An antibody Fv against an acidic face of an acyl carrier protein

A surface crowded with carboxylates is hard to bind, because each one that is covered loses water and needs a hydrogen bond or a positive charge in return. This site, on an acyl carrier protein from Actinomycetes, was mostly helical and mixed such acidic side chains with isoleucines, alanines and a lysine. A binder had to accommodate charged and nonpolar groups side by side.

Target: MAYSEKEILDGLAEIIDEIAGVPAAEVTPEKSFVDDLDIDSLSMVEIAVAAQDKFGVEIPDDQLKDLKTVQDVINYIQK

Starting Fv: VH: QVQLVQSGSELKKPGASVKVSCKASGYTFTDYKMHWVRQAPGQGLEWMGWINADTGEPTYADDFKGRFVFSLDTSVSTAYLQISSLKAEDTAVYYCAREGVFYNSLKYWGQGTLVTVSS VL: DIVMTQSPLSLPVTPGEPASISCKSSQSLLKSDEGRNALAWYLQKPGQSPQLLIYWGSKRASGVPDRFSGSGSGTDFTLKISRVEAEDVGVYYCKQNYGLPAFGQGTKLEIK

All structures and binding effects were computed, and none was measured. Antibody residues carry the prefix H: or L: for the heavy or light chain, and unprefixed residues belong to the target. Numbering is sequential along each chain.

In the starting model, CDR-H3 supplied salt bridges to Glu14, Asp17 and Glu18, along with nonpolar contacts to Ile15, Ile19 and Ala50. CDR-H1 reached Lys54, and CDR-L2 reached Asp17. Each mutant was made from the best design so far, called the template.

Mutant 1. H:G26V, H:D31R and H:G100S were made together. In CDR-H1, H:Gly26 had grazed Asp10 and H:Asp31 had formed a salt bridge with Lys54, while H:Gly100 in CDR-H3 had brushed Glu18. The prediction was that the combination greatly weakened binding. No reliable pose emerged. Arginine may have repelled Lys54, and serine may have crowded the loop, but their effects could not be separated.

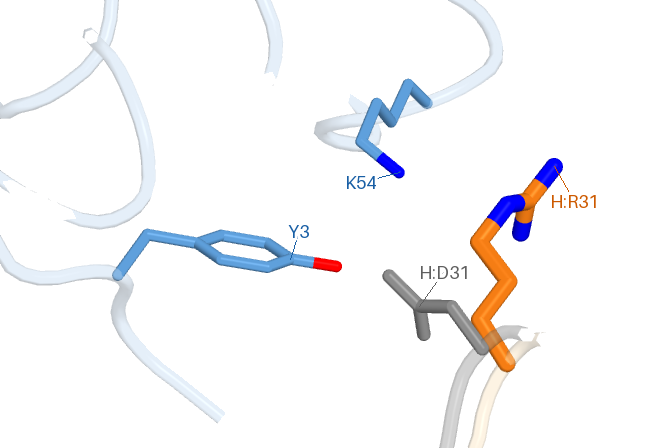
H:D31R laid onto the template's pose near Tyr3 and Lys54, with the old side chain gray, the new one orange and target residues blue. Here and below, any dashes link polar atoms that lie close in one sampled model; a bond that most other predictions lack is treated as absent in the text.

Mutant 2. L:A38M lengthened a CDR-L1 side chain that had no persistent contact with the target. The binder with this substitution roughly matched the template in predicted binding and was not kept. Methionine made no lasting contact either, which probably explained the indifference.

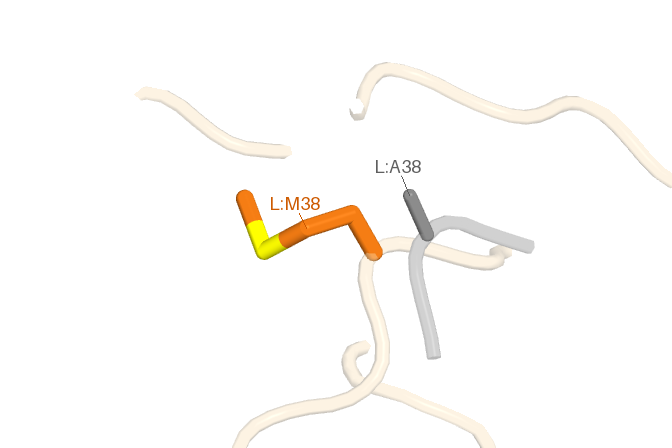
L:A38M, with no target residue near enough to be drawn.

Mutant 3. L:S62P replaced the CDR-L2 serine that had hydrogen-bonded to Asp17. This variant was expected to bind far more weakly than the template, and it could not be placed on the target with confidence. Proline has neither a hydroxyl nor a backbone NH to offer a carboxylate, and its ring may also have strained the loop.

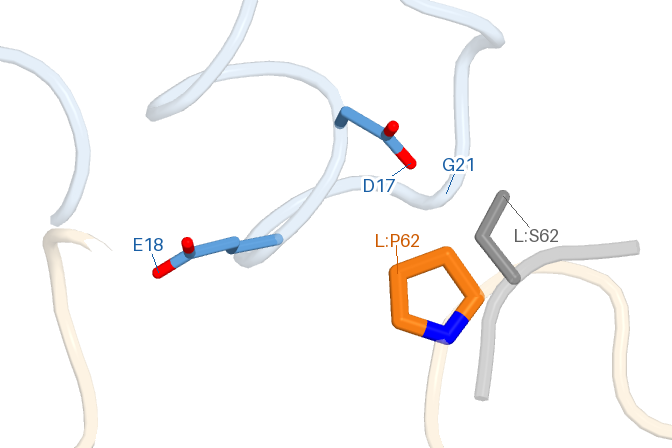
L:S62P beside Asp17, Glu18 and Gly21.

Mutant 4. L:S62Y exchanged the same partner of Asp17 for tyrosine. In modelled binding, this was a regression from the template, though a milder one than with proline. The pose was again uncertain. Tyrosine carries its hydroxyl much farther from the backbone, so both results suggested a need for a small hydrogen-bond donor.

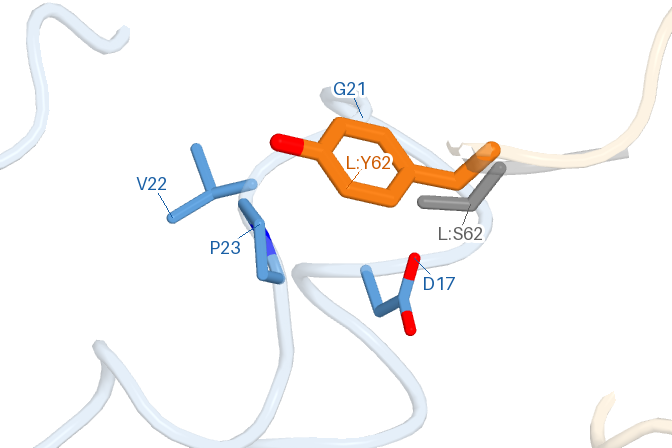
L:S62Y laid onto the template's pose, with Asp17, Gly21, Val22 and Pro23.

Mutant 5. H:V101I and H:F102L in CDR-H3 were combined with L:A38Q. H:Val101 had rested against Glu14 and Glu18, and H:Phe102 against Ile15, Glu18, Ile19 and Ala50. Both had hydrogen-bonded to Glu18 through the backbone, whereas L:Ala38 had no stable partner. Incorporating these substitutions boosted predicted affinity greatly, and the mutant became the template. The backbone bonds survived, H:Ile101 additionally reached Gly11, Ile15 and Lys54, and H:Leu102 lay against Glu18 and Ile19. L:Gln38 stayed out of steady contact. Elsewhere, H:Thr28 gained a hydrogen bond to Glu7 and L:Ser62 settled against Asp17. The wider reach of isoleucine was a plausible cause, although no substitution was tested alone.

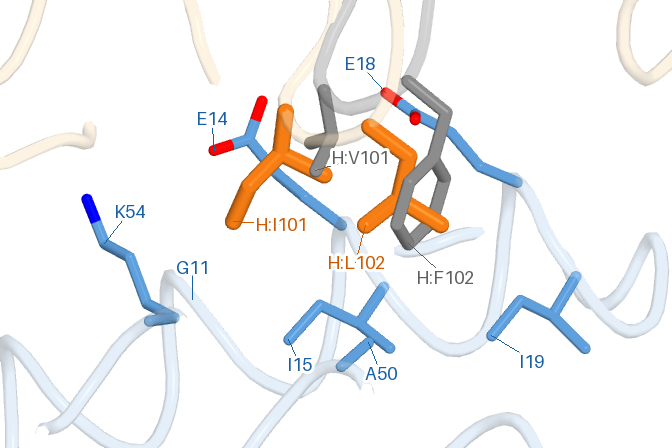
H:V101I and H:F102L among Gly11, Glu14, Ile15, Glu18, Ile19, Ala50 and Lys54.

Mutant 6. H:G26K, H:Y27D and H:L102S came next. H:Gly26 had skimmed Asp10, H:Tyr27 had skimmed Asp10 and Glu14, and H:Leu102 had covered Glu18 and Ile19. Computed affinity was severely compromised. H:Ser102 kept the backbone bond and added a hydrogen bond to Glu18 but lost Ile19, and neither new CDR-H1 residue held a contact. H:Phe29 now met Tyr3 and Phe55, and H:Ile101 gained a backbone bond to Glu14. However, H:Gln1 left Ala25, H:Val2 left Glu14, and H:Thr28 lost its bond to Glu7. Reduced nonpolar contact and a rearranged CDR-H1 may both have contributed.

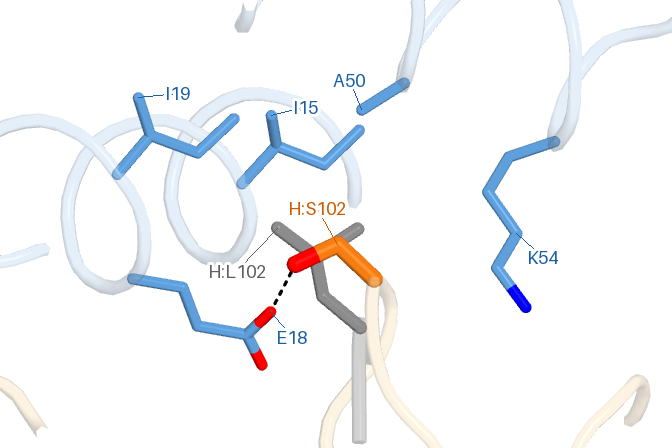
H:L102S with Ile15, Glu18, Ile19, Ala50 and Lys54.

Mutant 7. H:G100V put a branched side chain on the glycine that had only brushed Glu18. The calculation suggested that this greatly weakened binding, and it yielded no trustworthy pose. Glycine may have mattered because space was tight, or because CDR-H3 needed backbone angles that other residues adopt poorly.

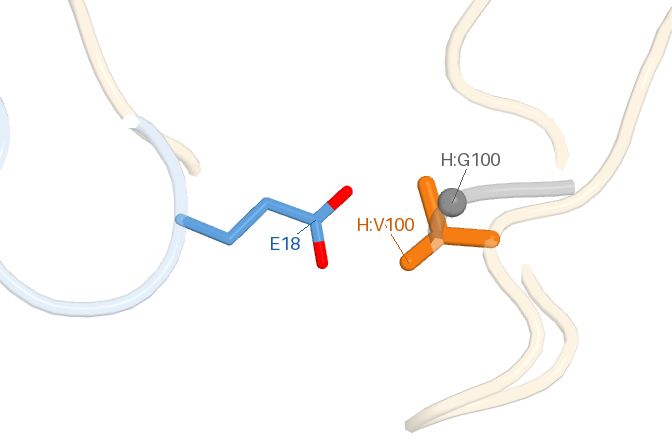
H:G100V laid onto the template's pose next to Glu18.

Mutant 8. H:T28K replaced a CDR-H1 threonine that had touched Glu7 and hydrogen-bonded to it. The binder with lysine was predicted to outbind the template and took its place. H:Lys28 lay along Tyr3 and Glu7 without the hydrogen bond. Its longer reach and positive charge may have suited this acidic surface, although no salt bridge appeared.

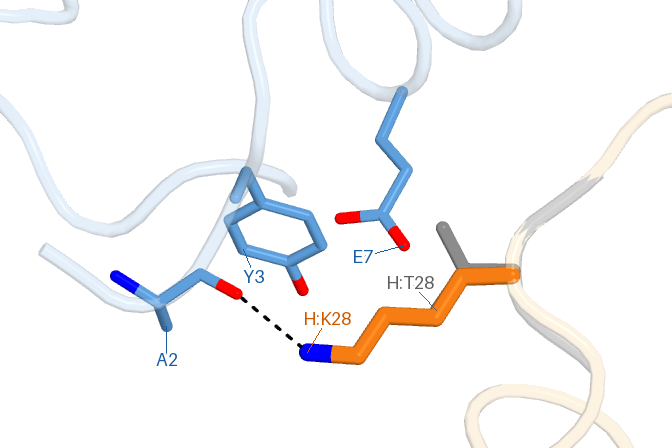
H:T28K near Ala2, Tyr3 and Glu7.

Mutant 9. H:G26V, now on its own, altered the glycine that had grazed Asp10. The variant was expected to bind on par with the template and was not carried forward. Valine made fuller contact with Asp10 to no evident benefit. This tolerance pointed toward the other substitutions as the trouble in mutant 1, though the template had since changed.

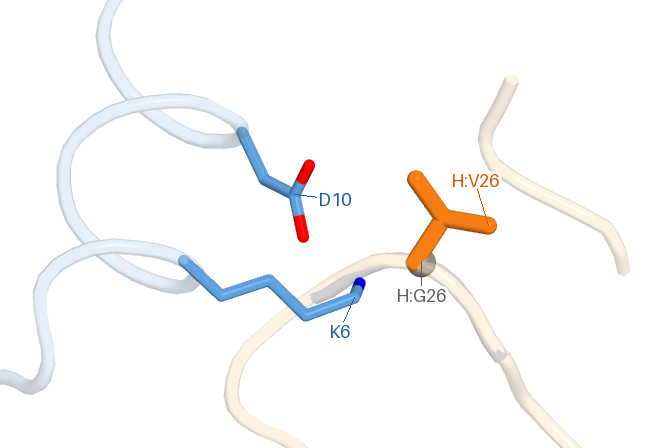
H:G26V beside Lys6 and Asp10.

Mutant 10. H:Y32F removed the hydroxyl from a CDR-H1 tyrosine that had hydrogen-bonded to Lys54. This registered as an improvement in predicted binding, and the mutant became the template. H:Phe32 made only glancing contact with Lys54, so the contacts did not explain the gain. Possibly the hydrogen bond had not repaid the cost of taking the hydroxyl out of water.

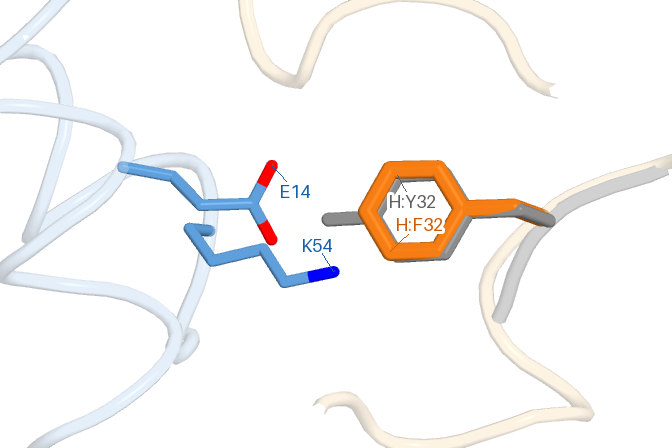
H:Y32F with Glu14 and Lys54.

Mutant 11. H:I101L, H:L102M and H:Y103N changed consecutive CDR-H3 residues. In this template, H:Ile101 had contacted Gly11, Glu14, Ile15, Glu18 and Lys54, H:Leu102 had met Glu18, Ile19 and Ala50, and H:Tyr103 had leaned on Glu18. Incorporating the set sharply reduced computed affinity. Methionine preserved its predecessor's contacts, the backbone bonds remained, and H:Asn103 hydrogen-bonded to Glu18. Yet packing against Glu18 was lost at H:101, H:103 and H:Lys107. A snug enclosure of that glutamate seemed to matter more than another polar bond, though no single substitution could be blamed.

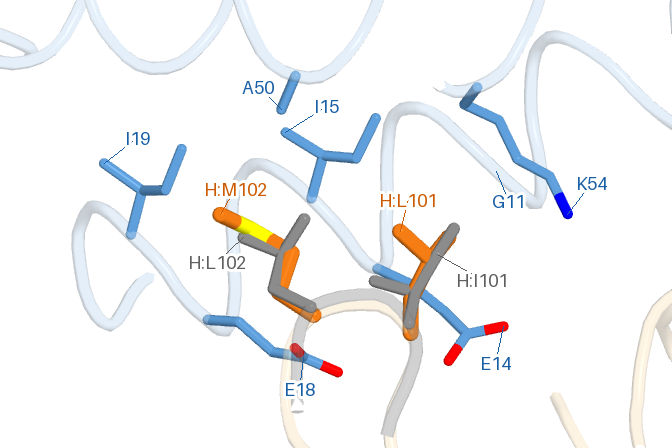
H:I101L and H:L102M among Gly11, Glu14, Ile15, Glu18, Ile19, Ala50 and Lys54.

Mutant 12. H:R98S replaced the CDR-H3 arginine that had formed a salt bridge with Glu14. Predicted affinity was badly compromised, and no dependable pose was found. Serine is short and neutral, so it probably left Glu14 without its countercharge.

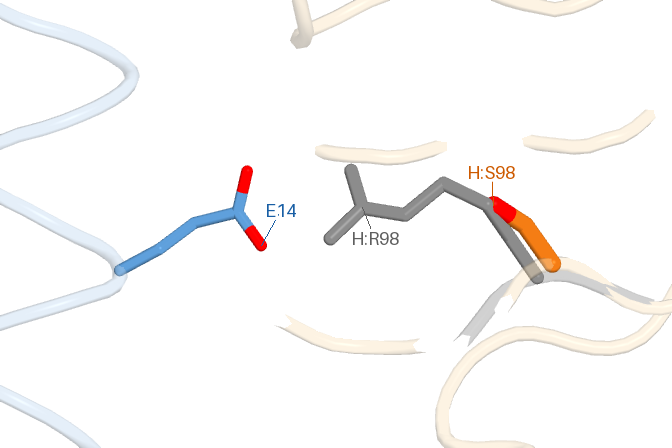
H:R98S laid onto the template's pose beside Glu14.

Mutant 13. H:Y103F took the hydroxyl off the tyrosine that had leaned on Glu18. The estimate was that binding stayed about the same, and the template was retained. Phenylalanine rested on Glu18 too, suggesting that the ring was the useful part, which also fitted the result with asparagine in mutant 11.

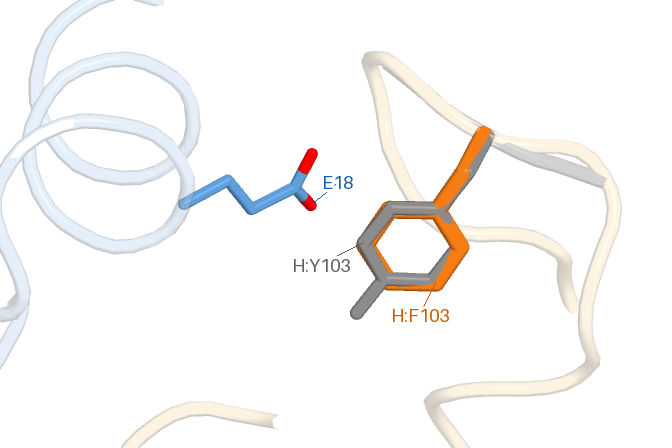
H:Y103F next to Glu18.

Mutant 14. H:K28T restored threonine where lysine had lain along Tyr3 and Glu7. This binder approximately matched the template in modelled binding, so lysine stayed. Threonine recovered its hydrogen bond to Glu7 and gave up Tyr3, perhaps an even trade. The advantage seen in mutant 8 was therefore either not robust or dependent on the background, which now included H:Phe32.

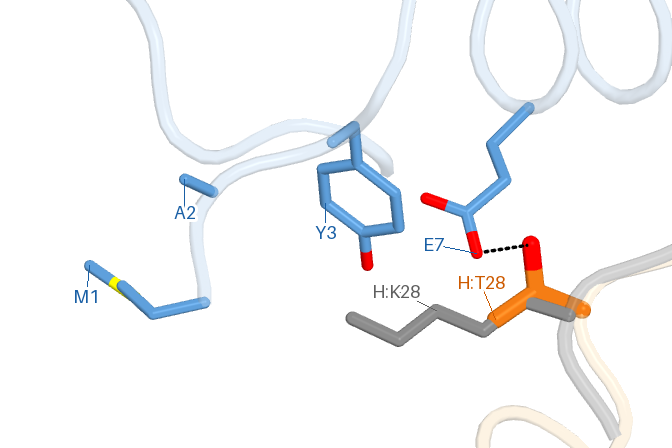
H:K28T near Met1, Ala2, Tyr3 and Glu7.

Mutant 15. H:G100L placed leucine at the glycine that had lightly touched Glu18. The variant was expected to show far weaker binding than the template. Leucine pressed against Glu18, but the pose shifted. H:Tyr103 and H:Lys107 lost their packing on Glu18, and H:Lys107 lost its salt bridge to Asp17. As with valine, added bulk apparently disrupted the fit of the loop.

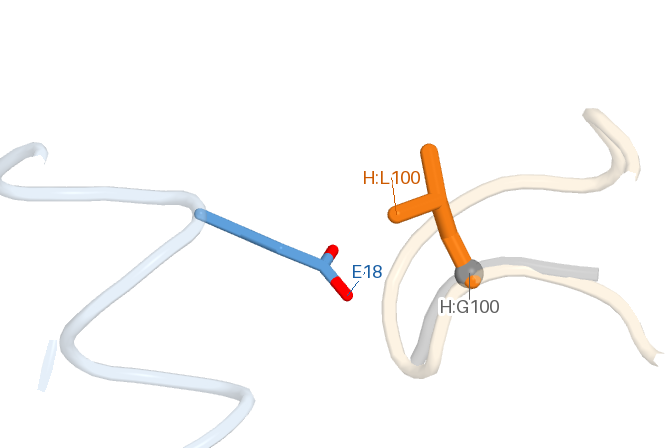
H:G100L beside Glu18.

The best design was mutant 10, which carried H:T28K, H:Y32F, H:V101I, H:F102L and L:A38Q. Its interface was modelled with confidence, and it was predicted to bind far better than the starting Fv.

Final Fv: VH: QVQLVQSGSELKKPGASVKVSCKASGYKFTDFKMHWVRQAPGQGLEWMGWINADTGEPTYADDFKGRFVFSLDTSVSTAYLQISSLKAEDTAVYYCAREGILYNSLKYWGQGTLVTVSS VL: DIVMTQSPLSLPVTPGEPASISCKSSQSLLKSDEGRNQLAWYLQKPGQSPQLLIYWGSKRASGVPDRFSGSGSGTDFTLKISRVEAEDVGVYYCKQNYGLPAFGQGTKLEIK

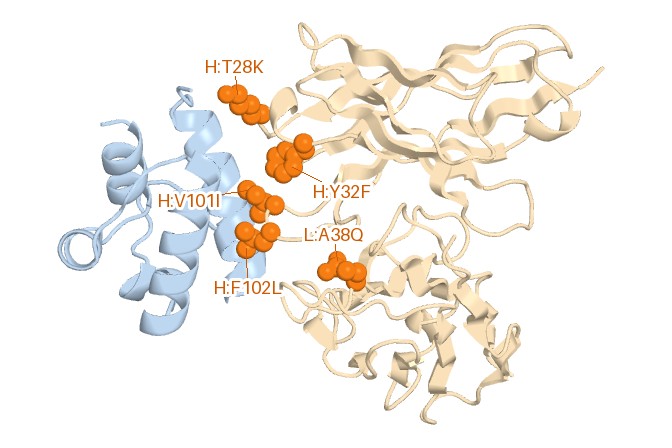
The final complex, with the target pale blue, the binder pale orange and side chains that differ from the start as orange spheres.

The predictions favored a binder whose CDR-H3 paired the target's acids with positive charges, H:Arg98 with Glu14 and H:Lys107 with Asp17 and Glu18. They also favored nonpolar side chains around Glu18 and the neighboring isoleucines: H:Ile101 and H:Leu102 as a pair, with their backbone bonds intact, and an aromatic ring at H:103. Glycine was preferred at H:100, as was a small donor, serine, at L:62. H:Val2 and H:Tyr108 supported Glu14 but, like H:Lys107, were never varied. In CDR-H1, phenylalanine was preferred at H:32, H:Asp31 paired with Lys54, and either lysine or threonine served at H:28. The changes to avoid were bulk at H:100, proline or a large ring at L:62, loss of H:Arg98 and, less certainly, charge reversal at H:31 or trading the nonpolar contacts of CDR-H3 for extra hydrogen bonds.